Student: The target is the Actinomycetes transcription regulator PadR N-terminal domain-containing protein: MRPAILALLVERPMHGYEMIQELDARTNGIWRPSPGSVYPTLQLLEDEGLIEVTAEGGRKSYQLTADGRPEAETAAQNPPWAQFGEDTMSQVQDFRDAAVGIMGALKQVGFSGTPEQRQKALEVLNETKRKLYAILADSE

The starting antibody Fv, with heavy (HC) and light (LC) chains each numbered sequentially, is: VH: QVQLQESGPGLVKPSQTLSLTCSFSGFSLTDPLLRVGWIRQPSGKGLEWLAYIDNKDYKDYNPSLKSRLTISKDTSKNQVSLKITSVTAADTAVYFCARMDHTNIDYWGQGTLVTVSS VL: DIQMTQSTSSLSASVGDRVTITCRASQRIGDYLAWYQQKPGKAVKLLIYYAKSLRSGVPSRFSGSGSGTDYTLTISSLQQEDFATYFCQQGFGDVLTFGQGTKLEIK

Tutor: Every structure and binding outcome here comes from a model, not from a measurement.

Student: Would LC p.Gly91Ser count as an affinity-maturing swap?

Tutor: No, predicted affinity stays flat. Either residue at this CDR-L3 position only grazes target Tyr39, while LC Arg28 loses contact with target Gln43. The start remains the parent sequence, our best so far.

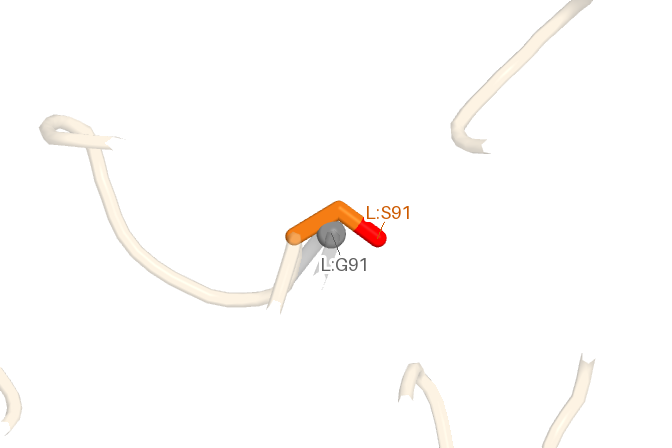
LC p.Gly91Ser, with old in gray and new in orange; target residues, blue in close-ups, are too distant to appear. Throughout, dashed lines are the polar contacts of just the one model drawn; a bond that most other predictions lack is treated as absent in the text.

Student: Would HC p.Leu33Phe hurt how the binder sticks?

Tutor: No real effect is predicted, so leucine stays. In CDR-H1 it rests against target His15, Glu18 and Arg59. Phenylalanine keeps only Glu18, and HC Asp54 and Asn55 lose their hydrogen bonds to target Gln21, apparently at little cost.

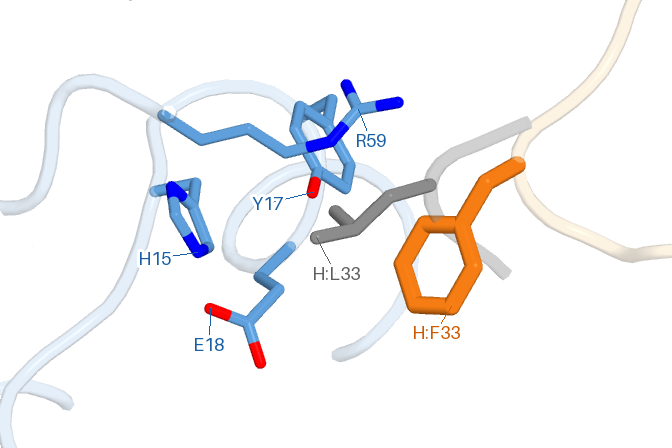
HC p.Leu33Phe with target His15, Tyr17, Glu18 and Arg59.

Student: Before I order LC p.Phe92Leu, does it hurt binding?

Tutor: Yes, predicted binding suffers. This CDR-L3 phenylalanine lies against target Tyr39, Pro40 and Gln43. The mutant cannot be placed reliably on the target, so its contacts are unknown.

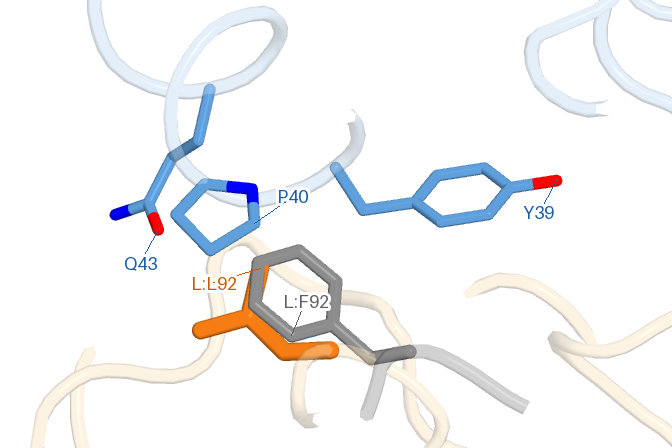
LC p.Phe92Leu with target Tyr39, Pro40 and Gln43.

Student: What happens to affinity with LC p.Phe92Ala?

Tutor: It holds steady in the prediction, though alanine merely brushes target Pro35, Gly36 and Tyr39. Losing the ring therefore cannot by itself explain leucine's result. The parent sequence keeps phenylalanine.

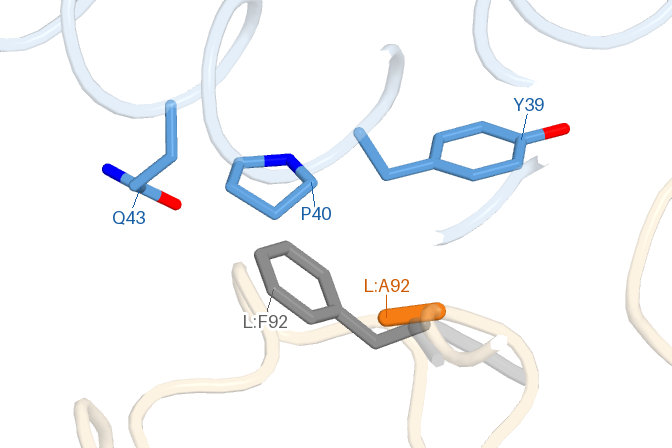
LC p.Phe92Ala with target Tyr39, Pro40 and Gln43.

Student: Would HC p.Asp60Trp mature affinity?

Tutor: No, computed affinity stays flat. This CDR-H2 aspartate has no lasting target contact. Tryptophan reaches target Ser34 and Pro35, while LC Arg28 leaves target Gln43. The new packing brings no net gain and is not kept.

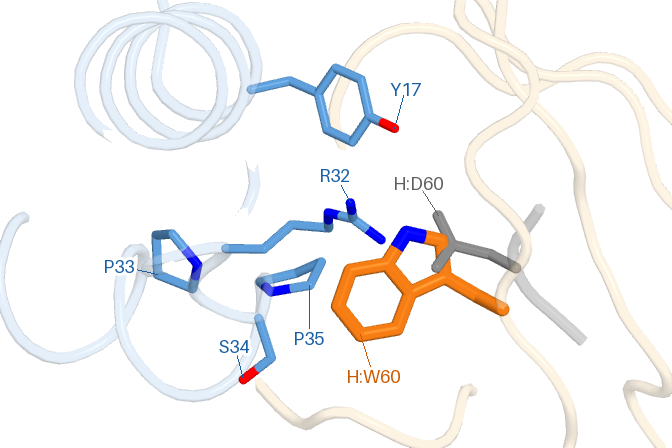
HC p.Asp60Trp with target Tyr17, Arg32, Pro33, Ser34 and Pro35.

Student: Would HC p.Thr103Asp weaken the binder's hold?

Tutor: No, it is actually predicted to help. Like threonine, this CDR-H3 aspartate sits against target Tyr39, but it also hydrogen-bonds to it, plausibly because a carboxylate is a good acceptor for tyrosine's hydroxyl. HC His102 gains a hydrogen bond to target Arg59, while LC Arg28 loses target Gln43. This mutant becomes the parent sequence.

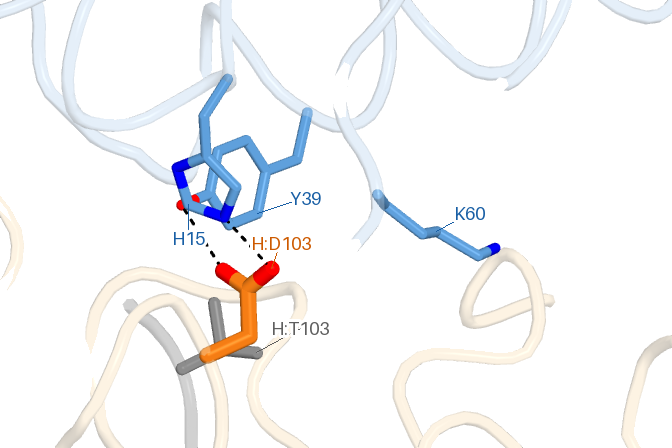
HC p.Thr103Asp with target His15, Tyr39 and Lys60.

Student: Before LC p.Gly30Ala goes on the order sheet, does it harm binding?

Tutor: No, it is modelled as essentially neutral, and glycine stays. The CDR-L1 backbone keeps its hydrogen bond to target Lys60 and trades the one to Gln43 for packing, perhaps an even exchange.

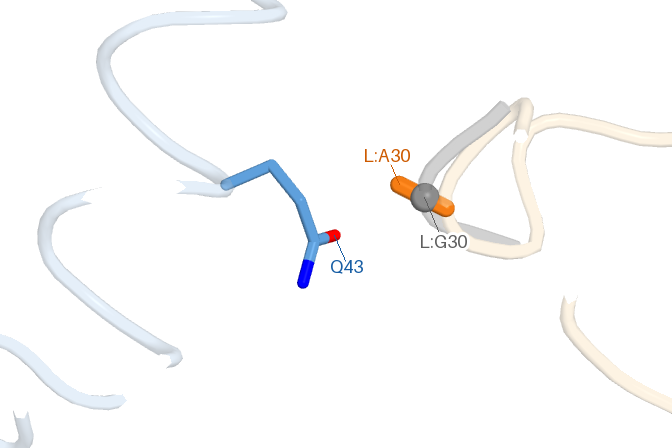
LC p.Gly30Ala with target Gln43.

Student: What does HC p.Arg35Tyr do to affinity?

Tutor: Predicted affinity falls. Both side chains lean on target Tyr17 from CDR-H1, so the contacts do not explain the drop.

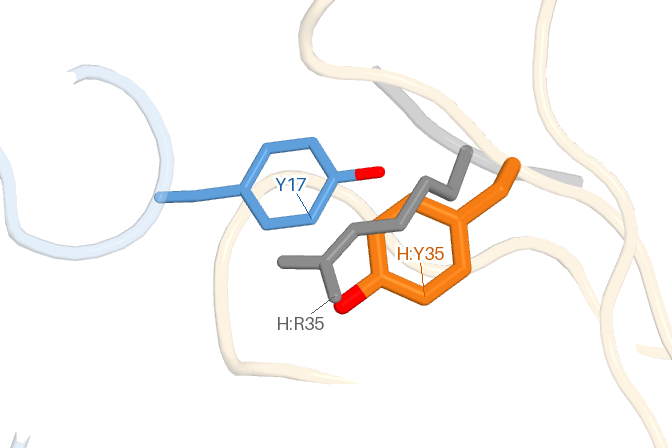
HC p.Arg35Tyr with target Tyr17.

Student: Is HC p.Asp54Asn an affinity-maturing swap?

Tutor: No, it erodes predicted affinity severely. This CDR-H2 aspartate hydrogen-bonds to target Tyr17 and Gln21, and no trustworthy bound arrangement emerges for the mutant. Asparagine is similar in size, suggesting that the charge or the paired acceptor oxygens matter.

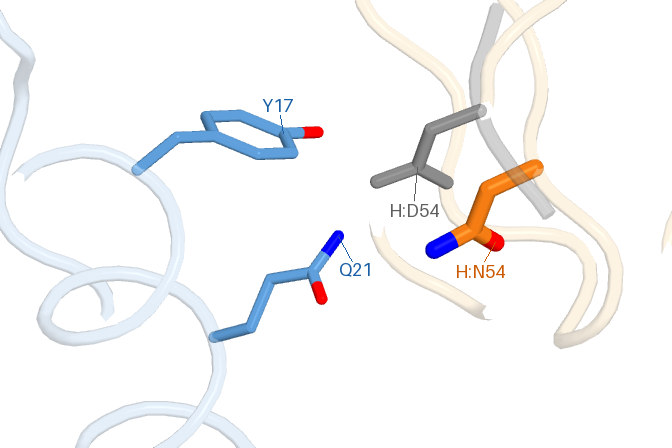
HC p.Asp54Asn with target Tyr17 and Gln21.

Student: Would HC p.Asp101Thr hurt how it sticks?

Tutor: Yes, it's predicted to hurt. The CDR-H3 aspartate forms a salt bridge with target Arg59, whereas uncharged threonine only skims Gly58 and Arg59. HC His102 also loses its hydrogen bond to Arg59, and HC Asp103 its packing against target Tyr39. HC Asp31 picks up a bridge to Arg59 and HC Leu33 gains packing, apparently without compensating.

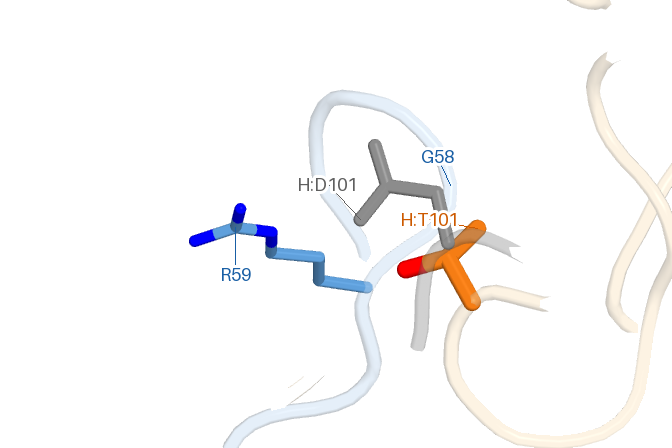
HC p.Asp101Thr with target Gly58 and Arg59.

Student: Before I order LC p.Tyr50Arg, does it cost any binding?

Tutor: Yes, modelled binding suffers. This CDR-L2 tyrosine lies along target Gly58, Arg59 and Lys60, hydrogen-bonding to the Lys60 backbone. Arginine keeps only the Lys60 packing and adds a hydrogen bond to target Tyr62, while CDR-L1 loses contacts with target Gln43 and Lys60. A positive charge probably suits this basic loop poorly.

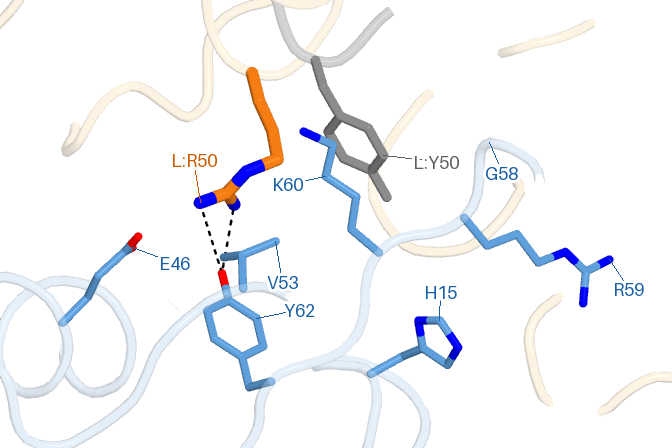
LC p.Tyr50Arg with target residues including Gly58, Arg59, Lys60 and Tyr62.

Student: What happens to affinity when HC p.Arg35Phe is introduced?

Tutor: It is expected to hold steady, so arginine stays. Phenylalanine also meets target Tyr17. HC Leu33 and His102 gain packing, perhaps offsetting the hydrogen bonds that HC Asp54 and Asn55 lose. A ring is thus tolerable here, although tyrosine fares worse.

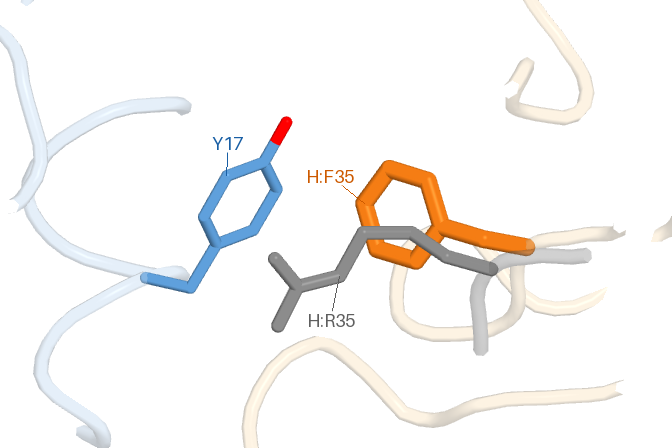
HC p.Arg35Phe with target Tyr17.

Student: Would LC p.Tyr32Asp be considered affinity-maturing?

Tutor: No, it erodes computed affinity. This CDR-L1 tyrosine nestles against target Tyr39 and Lys60 and hydrogen-bonds to Tyr62. Aspartate sustains none of that, probably being too short, and LC Gly30 loses its backbone bond to target Gln43.

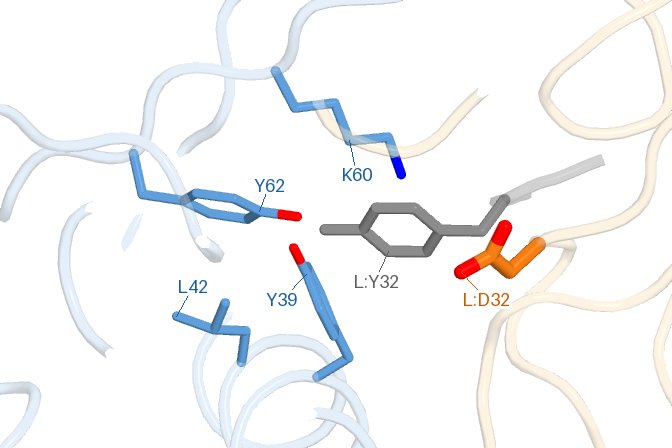
LC p.Tyr32Asp with target Tyr39, Leu42, Lys60 and Tyr62.

Student: Would LC p.Gly91Ser hurt binding in the current parent sequence?

Tutor: No, here it is predicted to help, and it is carried forward. Serine, like glycine, hardly reaches target Tyr39. HC Leu33 gains contact with target His15, LC Tyr50 shifts its hydrogen bond from the backbone of target Lys60 to that of Arg59, and LC Tyr32 loses its bond to target Tyr62. The swap is neutral without HC Asp103, so the benefit seems indirect and dependent on context.

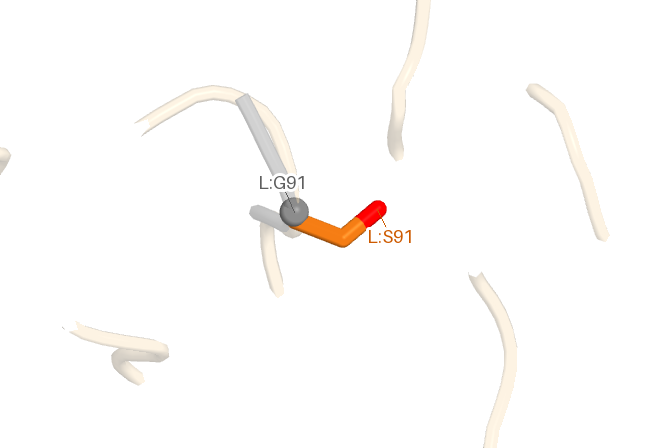
LC p.Gly91Ser, with no target residue near enough to draw.

Student: Before I add LC p.Arg55Gln to the order, does it hurt binding?

Tutor: No, the prediction is essentially neutral, and arginine stays. Neither residue engages the target consistently from this CDR-L2 position. LC Tyr32 regains its bond to target Tyr62, while LC Phe92 loses target Gln43.

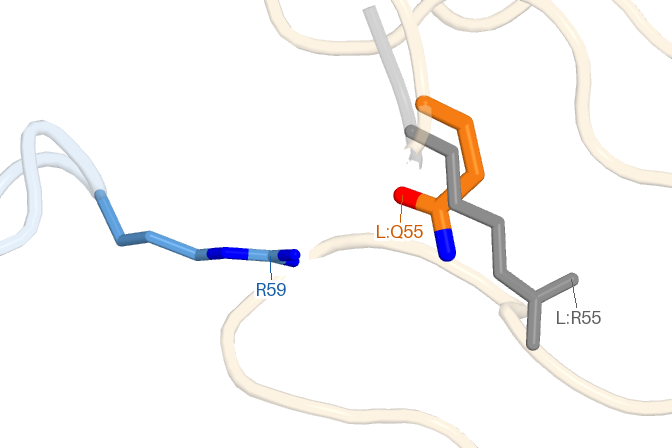
LC p.Arg55Gln with target Arg59.

Student: How does affinity respond to HC p.Asp31Glu?

Tutor: Predicted affinity rises, and this mutant becomes the parent sequence. In this background, neither acid holds a target contact from CDR-H1. HC Leu33 gains packing against target Tyr17 and LC Tyr32 recovers its bond to target Tyr62, so the effect may be indirect.

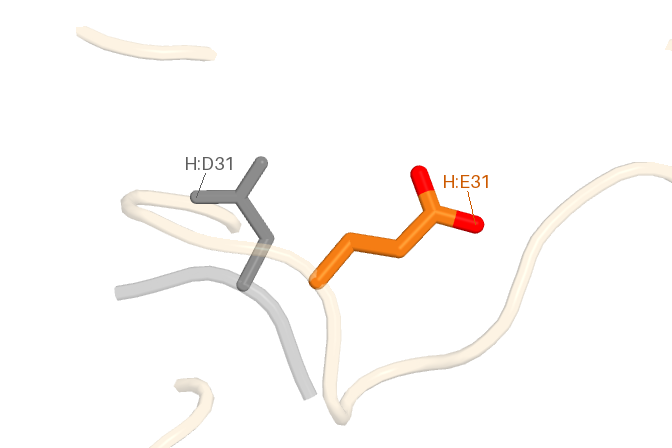
HC p.Asp31Glu, with no target residue near enough to draw.

Student: Would HC p.Asp103Ser mature affinity?

Tutor: No, it erodes modelled affinity. Aspartate now hydrogen-bonds to target His15 and Tyr39 and rests against the latter; serine keeps only the His15 bond. HC Leu33 loses target His15 and LC Asp94 its bond to target Ser34, though LC Arg28 regains target Gln43. Both serine and threonine trail aspartate, suggesting that a short hydroxyl side chain cannot replace the carboxylate.

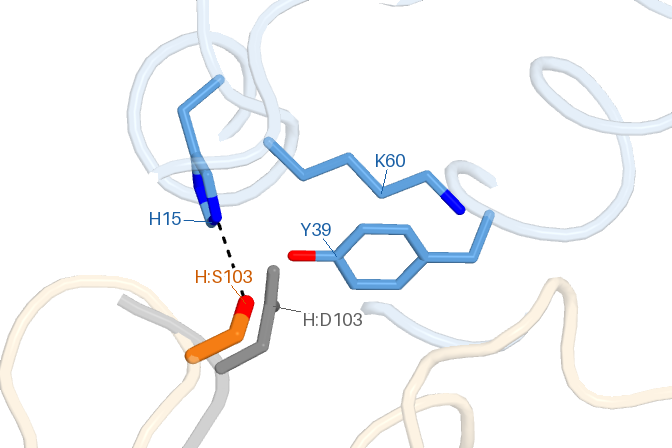
HC p.Asp103Ser with target His15, Tyr39 and Lys60.

Student: Which design ranks highest overall?

Tutor: The one carrying HC p.Thr103Asp, LC p.Gly91Ser and HC p.Asp31Glu. It is predicted to bind far better than the start, with a confidently modelled interface: VH: QVQLQESGPGLVKPSQTLSLTCSFSGFSLTEPLLRVGWIRQPSGKGLEWLAYIDNKDYKDYNPSLKSRLTISKDTSKNQVSLKITSVTAADTAVYFCARMDHDNIDYWGQGTLVTVSS VL: DIQMTQSTSSLSASVGDRVTITCRASQRIGDYLAWYQQKPGKAVKLLIYYAKSLRSGVPSRFSGSGSGTDYTLTISSLQQEDFATYFCQQSFGDVLTFGQGTKLEIK

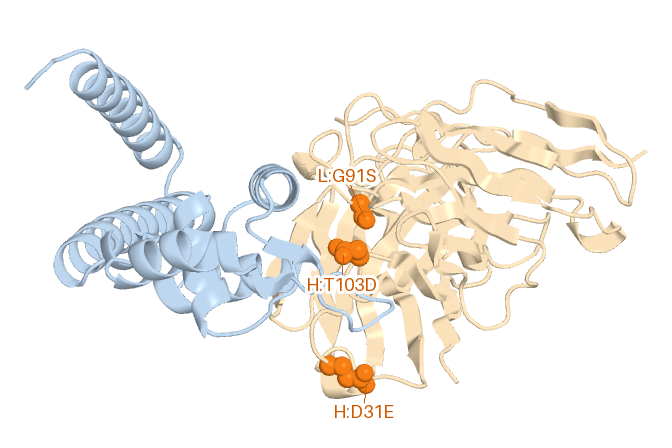
The final complex, with the target pale blue, the binder pale orange and side chains differing from the start as orange spheres.

Student: What does this target want from a binder?

Tutor: The predictions favor carboxylates at HC 54, facing target Tyr17, Gln21 and Arg32; at HC 101, pairing with target Arg59; and at HC 103, bonding to target His15 and Tyr39. They also favor tyrosines at LC 32, against target Tyr39, Lys60 and Tyr62, and at LC 50, along the target's Gly58 to Lys60 loop. Alongside HC Asp103, adding LC Ser91 and then HC Glu31 appears to help indirectly.

They disfavor neutralizing those three aspartates, above all HC Asp54, or replacing the tyrosines with LC Asp32 or LC Arg50. LC 92 accepts phenylalanine or alanine, and HC 35 arginine or phenylalanine, but leucine at the former and tyrosine at the latter are predicted to weaken binding.